Changing a minibinder against an OsmC family protein

The target is an OsmC family protein, with this sequence: MTGTFGGALEARQIAAGEGRLVSEAVGEIEKEDNVLVVRRIHVTYWLRLPREQRPVAERVHGFHARFCPVYRTISGSVEITTSLEMEDLE

The starting binder is: SNPSSLRITVRVRLTLEDGGATIEVSASAESDEDDDEVEEYVERAKRIAAPLLRALLLDGFPQ

In silico complex, binder last:
């Protein structure tokens, strides 16, 4: 997901490297029939960018998951949510 | 059967760098049960979930 998001940002002239884009996946694991399973994943993004580019980054955030092969593969069985936190580039 | 009172959270953090990514992994648990077995379940959950979370986050990077 992060590579897909970062690539889509770069294609729209929003630099994502050099620590500008950070992601964190938090998985909730439950025990089902003595098997540990991942039930929910939340991905939080932190992005440093010029303020003027925030609407573009929000738009990319809104569509990027659909283009992630792993997201598409598992989202029918694992609940996956995402959030985007933006910070002005200095 | 019934849901466990044990909840385990696994975290994978990824920072985009030039030419790659830096990855950090951690795990923690919340339980109403005796704590002496929780650490084993936490380590097992980390081994199972961390590769999945990494694969999810890394998708779209060149290998």
């Amino acid at each position: 997901m992060t590579g897909t998001f970062g690539g889509a940002l770069e294609a729209r002239q929003i630099a994502a490297g050099e620590g500008r884009l950070v992601s964190e996946a938090v998985g909730e694991i439950e025990k089902e029939d003595n098997v540990l399973v991942v039930r929910r994943i939340h991905v939080t993004y932190w992005l440093r960018l010029p303020r003027e580019q925030r609407p573009v980054a929000e738009r990319v955030h809104g569509f990027h998951a659909r283009f992630c092969p792993v997201y598409r593969t598992i989202s029918g069985s694992v609940e996956i949510t995402t959030s985007l936190e933006m910070e002005d580039l200095e | 059967s019934n849901p466990s009172s044990l909840r385990i959270t696994v975290r994978v953090r990824l920072t985009l760098e030039d030419g790659g990514a830096t990855i950090e992994v951690s795990a923690s648990a919340e339980s109403d049960e005796d704590d002496d077995e929780v650490e084993e379940y936490v380590e097992r959950a980390k081994r199972i979930a961390a590769p999945l979370l990494r694969a999810l986050l890394l998708d779209g990077f060149p290998q």

All structures and binding outcomes here are computer predictions, based on a model's assessment of the interface, and none is measured.

What does F61I do to the starting binder's affinity for the target?

Prediction: It raises it. In a loop near the binder's C-terminus, Phe61 lies against target Thr2 and Gly3, whereas Ile61 rests on Gly3 alone. Glycine leaves the target's backbone exposed, and a compact hydrophobic side chain may fit there more easily than an aromatic ring. This candidate becomes the incumbent, the design on which further changes are made.

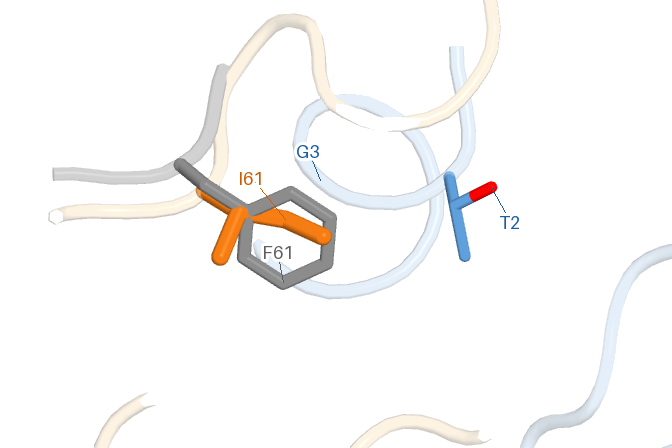
F61I beside target Thr2 and Gly3, with the old side chain gray, the new one orange and target residues blue. These views use one predicted model apiece and draw its polar contacts as dashes; the text follows the consensus of the predictions, so the two can differ.

Is binding stronger or weaker with E39R?

Prediction: Neither; it is about equal. Position 39, in the binder's first helix, makes no lasting target contact as glutamate or arginine, which probably explains why reversing its charge matters little. A salt bridge appears elsewhere, between binder Arg13 and target Glu24, without evident benefit. The incumbent stays.

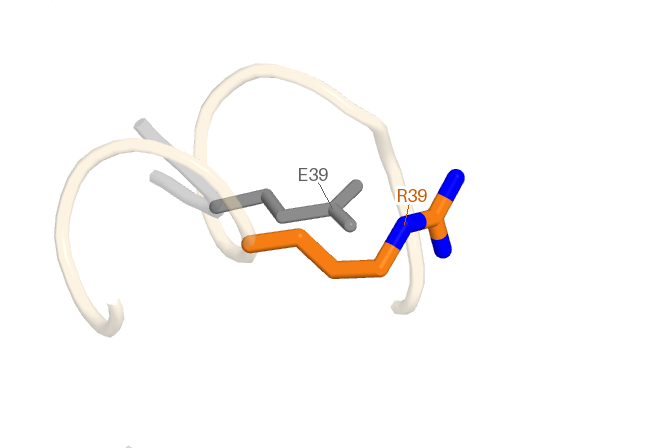
E39R, with no target residue near enough to draw.

Is the K46E candidate going to bind the target worse?

Prediction: No, about equally. This is another charge reversal in the same helix, and neither Lys46 nor Glu46 steadily engages the target. The change is not kept.

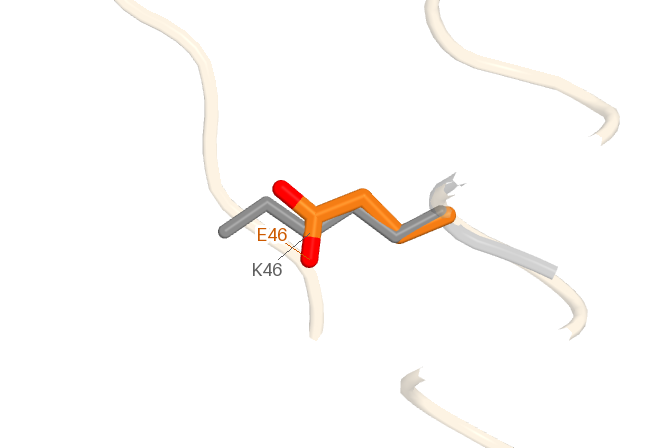
K46E, with no target residue within drawing range.

What happens to binding with D18P?

Prediction: It likely goes down. Binder Asp18 sits in a loop close to the like charge of target Glu18. Proline removes that repulsion and lies against Glu18, which might look helpful. However, it also restricts the backbone and lacks an amide hydrogen, so it may suit this loop poorly. The incumbent keeps Asp18.

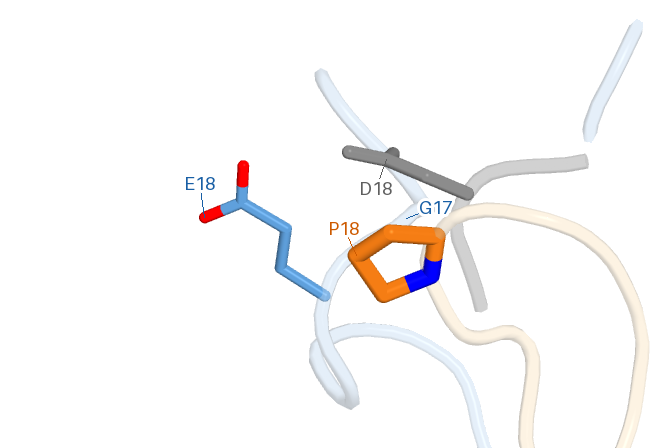
D18P near target Gly17 and Glu18.

What does R7K do to affinity?

Prediction: It leaves it about the same. Arg7, in the binder's first strand, forms a salt bridge with target Glu30. Lysine retains the positive charge but finds no regular partner, suggesting that the bridge contributes little. The incumbent is unchanged.

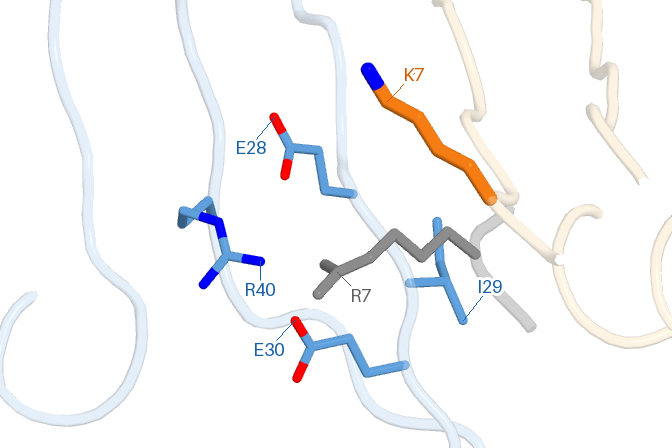
R7K with target Glu28, Ile29, Glu30 and Arg40.

Which word fits binding after V12A, L14P and G60P together: stronger or weaker?

Prediction: Weaker. The binder's first strand pairs with a target strand, and its Leu14 makes a backbone hydrogen bond with target Ser23 while touching Thr2. Pro14 merely rests against Ser23, and binder Arg13 and Thr15 lose contact with target Val22. Ala12 preserves the backbone bond to target Ala25, and loop position 60 only grazes target Gly3 and Thr4 either way. Disrupted strand pairing by Pro14 is the likeliest cause, though it is not tested alone. The incumbent stays.

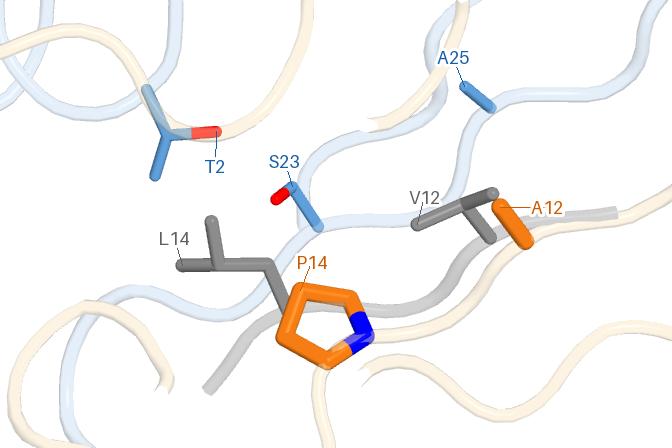
L14P and V12A with target Thr2, Ser23 and Ala25.

Will the candidate with N2S, V12A and D18N bind worse?

Prediction: No, about equally. Ser2, near the binder's N-terminus, brushes target Lys31, where Asn2 has no stable contact. Ala12 again keeps its backbone bond to target Ala25, and Asn18 replaces the repulsion with target Glu18 by a hydrogen bond. Binder Leu53 loses contact with target Gly27. These effects may be small or may cancel, and none of the changes is kept.

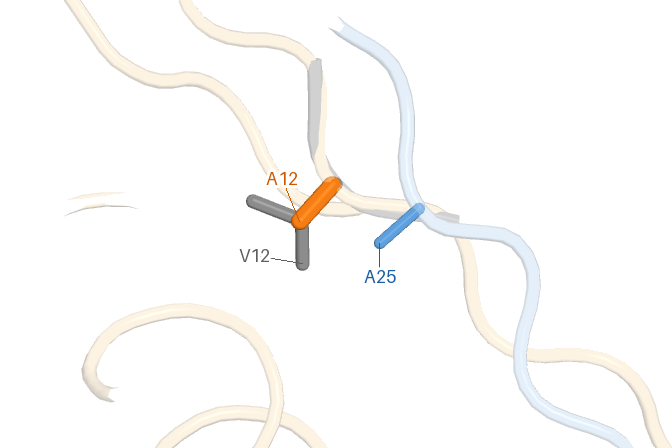
V12A beside target Ala25.

What happens to binding in the R7L candidate?

Prediction: It likely stays put. Leucine gives up the salt bridge to target Glu30 and only skims Glu28 and Ile29. Together with R7K, this suggests that binder position 7 needs neither the bridge nor a positive charge. Arg7 remains.

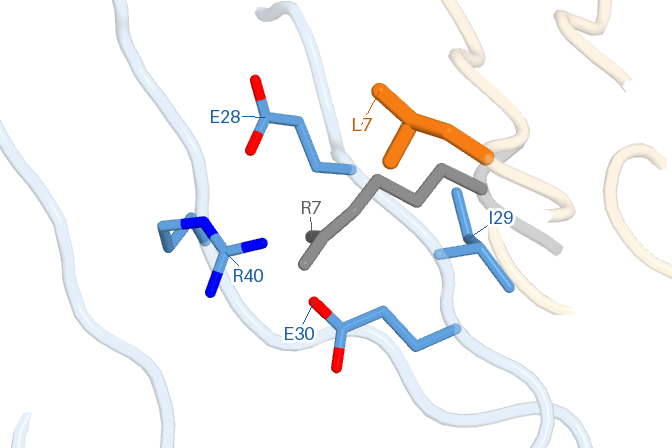
R7L with target Glu28, Ile29, Glu30 and Arg40.

What do V10L, D59I and I61N together do to affinity?

Prediction: They reduce it. In the binder's C-terminal loop, Asp59 hydrogen-bonds to the backbone of target Met1, Gly3, Thr4 and Val70. Ile59 retains only the packing against target Pro69 and Val70, and Asn61 trades the contact with target Gly3 for a faint one with Thr4. In the strand, Leu10 keeps its backbone bond to target Gly27 but leaves Ile29, while binder Ala45 and Ile48 lose target Ile29 and Leu36, respectively. The lost loop bonds are a plausible cause, but any of the changes could contribute. The incumbent stands.

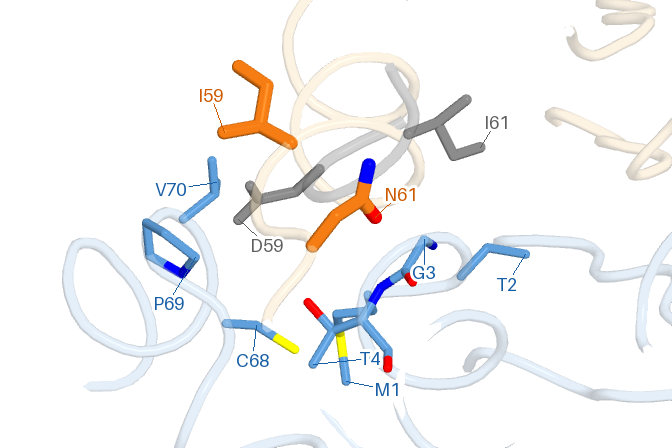
D59I and I61N among target Met1 to Thr4 and Cys68 to Val70.

Is binding stronger or weaker with R7E, L16I and I61Q?

Prediction: Weaker. Glu7 puts a like charge near target Glu30 in place of a salt bridge. At the strand's far end, Ile16 keeps backbone bonds to target Gly19 and Leu21 and touches Thr2, but loses leucine's packing with Ala16 and Leu21 and its bond to Glu18. Gln61 scarcely reaches target Gly3, and binder Asp59 loses its backbone bonds to Gly3 and Thr4. These possible costs cannot be separated here, and the candidate is set aside.

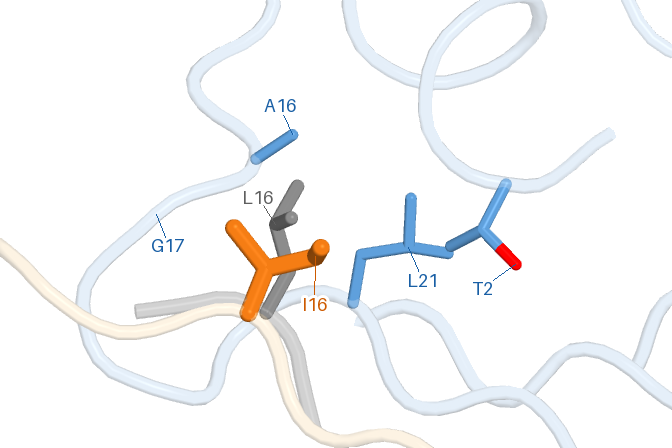
L16I with target Thr2, Ala16, Gly17 and Leu21.

Is the R11F candidate going to bind worse?

Prediction: Yes, worse. Both Arg11 and Phe11 lie against target Val26 from the binder's first strand, so the contacts do not explain the result. One possibility is that a flexible, positive side chain better suits a surface that includes target Glu24. The incumbent keeps Arg11.

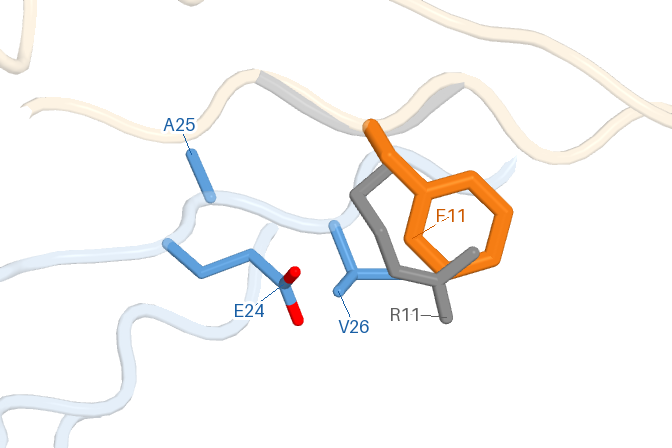
R11F opposite target Glu24, Ala25 and Val26.

What happens to binding with N2P, A21V and D36E?

Prediction: It likely goes up. These positions lie in the binder's N-terminal loop, second strand and first helix, and none holds a target contact before or after, so direct contacts offer no explanation. Proline stiffens loops, valine favors strands, and glutamate suits helices better than aspartate does. The gain may therefore come through the binder's own fold, although no single change can be credited. This candidate becomes the incumbent, carrying all three changes along with F61I.

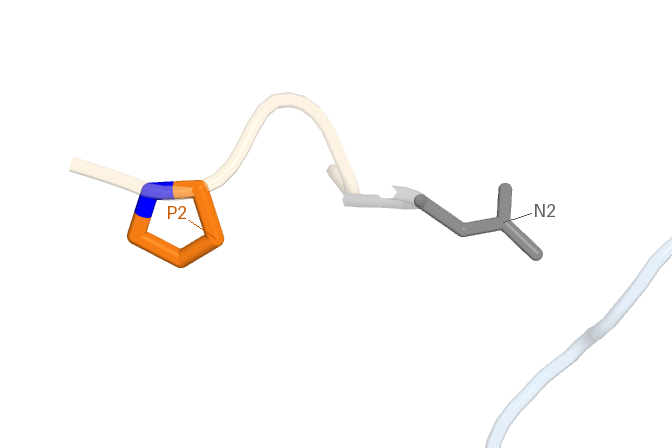
N2P, with the old binder laid onto the new pose and no target residue near enough to draw.

What do R13H, L16K and L53P do to affinity?

Prediction: They reduce it greatly. In the strand, His13 makes a hydrogen bond to target Glu24 where arginine makes a salt bridge, and Lys16 loses target Ala16 and the backbone bond to Glu18. In the helix, Leu53 covers target Ala25, Gly27 and Ile41, while Pro53 reaches only Ile41. Binder Ala45 and Ile48 also lose their target contacts. Proline may distort the helix, and lysine brings charge to a hydrophobic spot, but their shares of the loss are unknown. The incumbent stays.

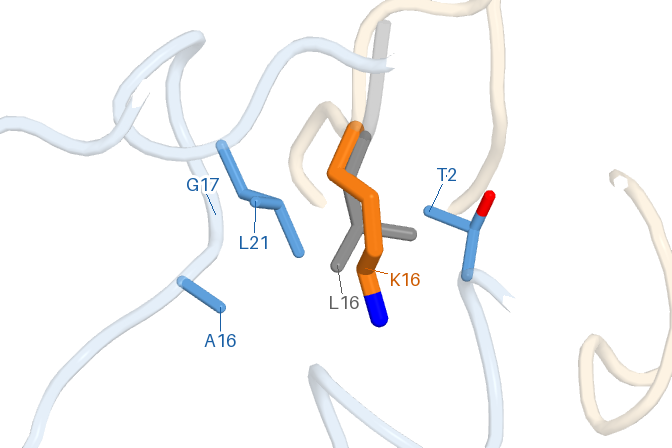
L16K with target Thr2, Ala16, Gly17 and Leu21.

Does V10I make binding stronger or weaker?

Prediction: Neither; it is about equal. Like valine, Ile10 bonds to the backbone of target Gly27 and sits against Ile29. Both side chains are hydrophobic and beta-branched, which suits a strand, and the extra carbon seems to add nothing. Val10 is retained.

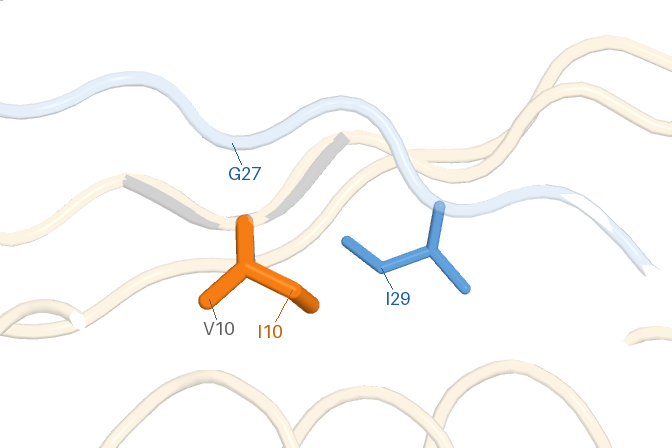
V10I beside target Gly27 and Ile29.

Will the candidate with V10N, R13Y and I48V bind worse?

Prediction: Yes, far worse. Asn10 loses the packing with target Ile29, and its backbone bonds to Ala25 instead of Gly27. Tyr13 still touches target Val22 but gives up Glu24, and the shorter Val48 in the helix hardly reaches target Leu36, which Ile48 covers. A polar residue in a hydrophobic patch may unsettle the strand pairing, though the other changes could matter too. None is kept.

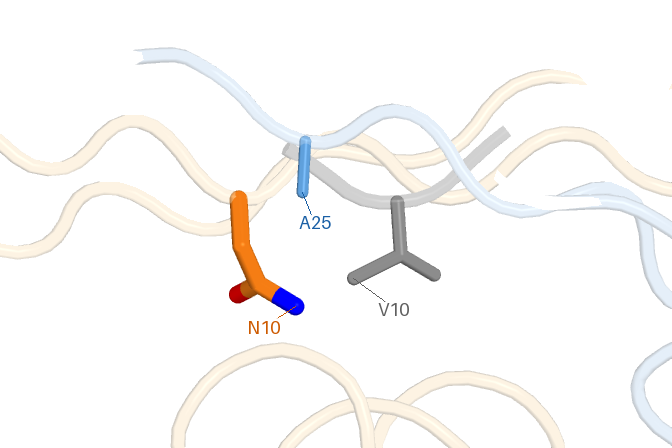
V10N near target Ala25, with the old binder laid onto the new pose.

What happens to binding with I61Q alone?

Prediction: It likely goes down. Binder Ile61 rests on target Gly3, whereas glutamine makes only glancing contact with Thr2 and Gly3. This supports the inference that the site prefers a compact hydrophobic residue, and it may account for part of the earlier loss with R7E and L16I. Ile61 stays.

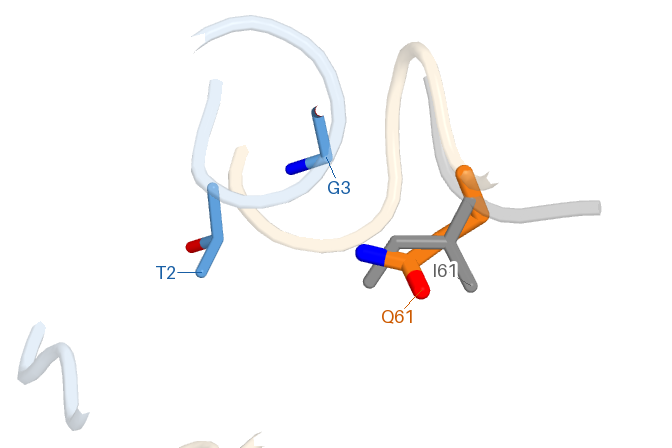
I61Q beside target Thr2 and Gly3.

What do V12A, D18N and Y41D do to affinity?

Prediction: They reduce it. Ala12 keeps its backbone bond to target Ala25, and Asn18 hydrogen-bonds to target Glu18. In the helix, Asp41 exchanges tyrosine's packing against target Leu36 for a salt bridge with Lys31, whose positive charge is now also near binder Arg44. Since V12A and D18N are tolerated alongside N2S in an earlier candidate, suspicion falls on Y41D: an ion pair may not repay the lost hydrophobic contact. The incumbent holds.

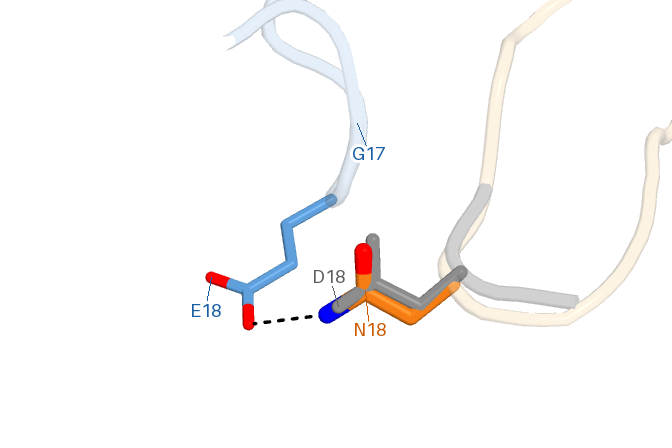
D18N near target Gly17 and Glu18.

The best design overall carries N2P, A21V, D36E and F61I. It is predicted to bind far better than the starting binder, and its interface is modelled with confidence.

Its sequence is: SPPSSLRITVRVRLTLEDGGVTIEVSASAESDEDDEEVEEYVERAKRIAAPLLRALLLDGIPQ

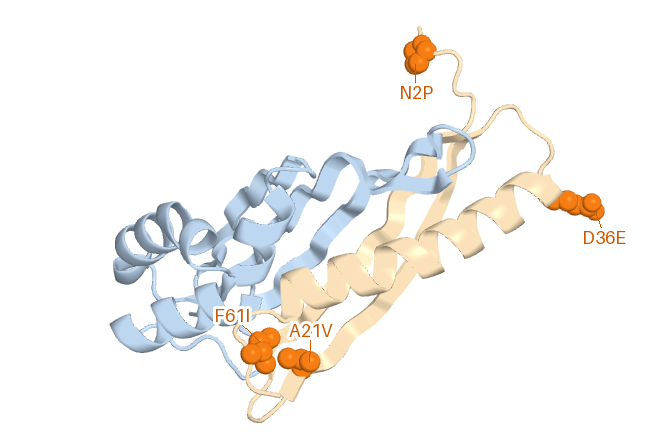
The final complex, with the target pale blue, the binder pale orange and side chains that differ from the start as orange spheres.

The predictions favor a binder that pairs a strand with the target, using the backbones of binder Ile8, Val10, Val12, Leu14 and Leu16 along target Glu18 to Ile29. Valine or isoleucine suits position 10, against target Ile29, and arginine is preferred to phenylalanine at 11. Arg13, Leu14 and Leu16 appear worth keeping, though the evidence comes from combined changes. Position 7 accepts lysine or leucine, and position 12 seems to tolerate alanine.

They also favor a hydrophobic helix face, with binder Tyr41 and Ile48 against target Leu36 and binder Leu53 over target Ala25, Gly27 and Ile41. Binder Leu52, Leu56 and Leu57 extend that face but are never varied. In the following loop, the favored design has Asp59 bonded to the target's N-terminal backbone and a compact hydrophobic Ile61 on target Gly3. Away from the interface, binder Pro2, Val21 and Glu36 help as a group.

The predictions argue against proline at binder position 18 and glutamine at 61. Less directly, they argue against proline within the paired strand or contacting helix, and against polar replacements at 10, 16 and 41. Gaining or losing a salt bridge is a poor guide here, and preserving backbone pairing and hydrophobic fit is the better route to strong predicted binding.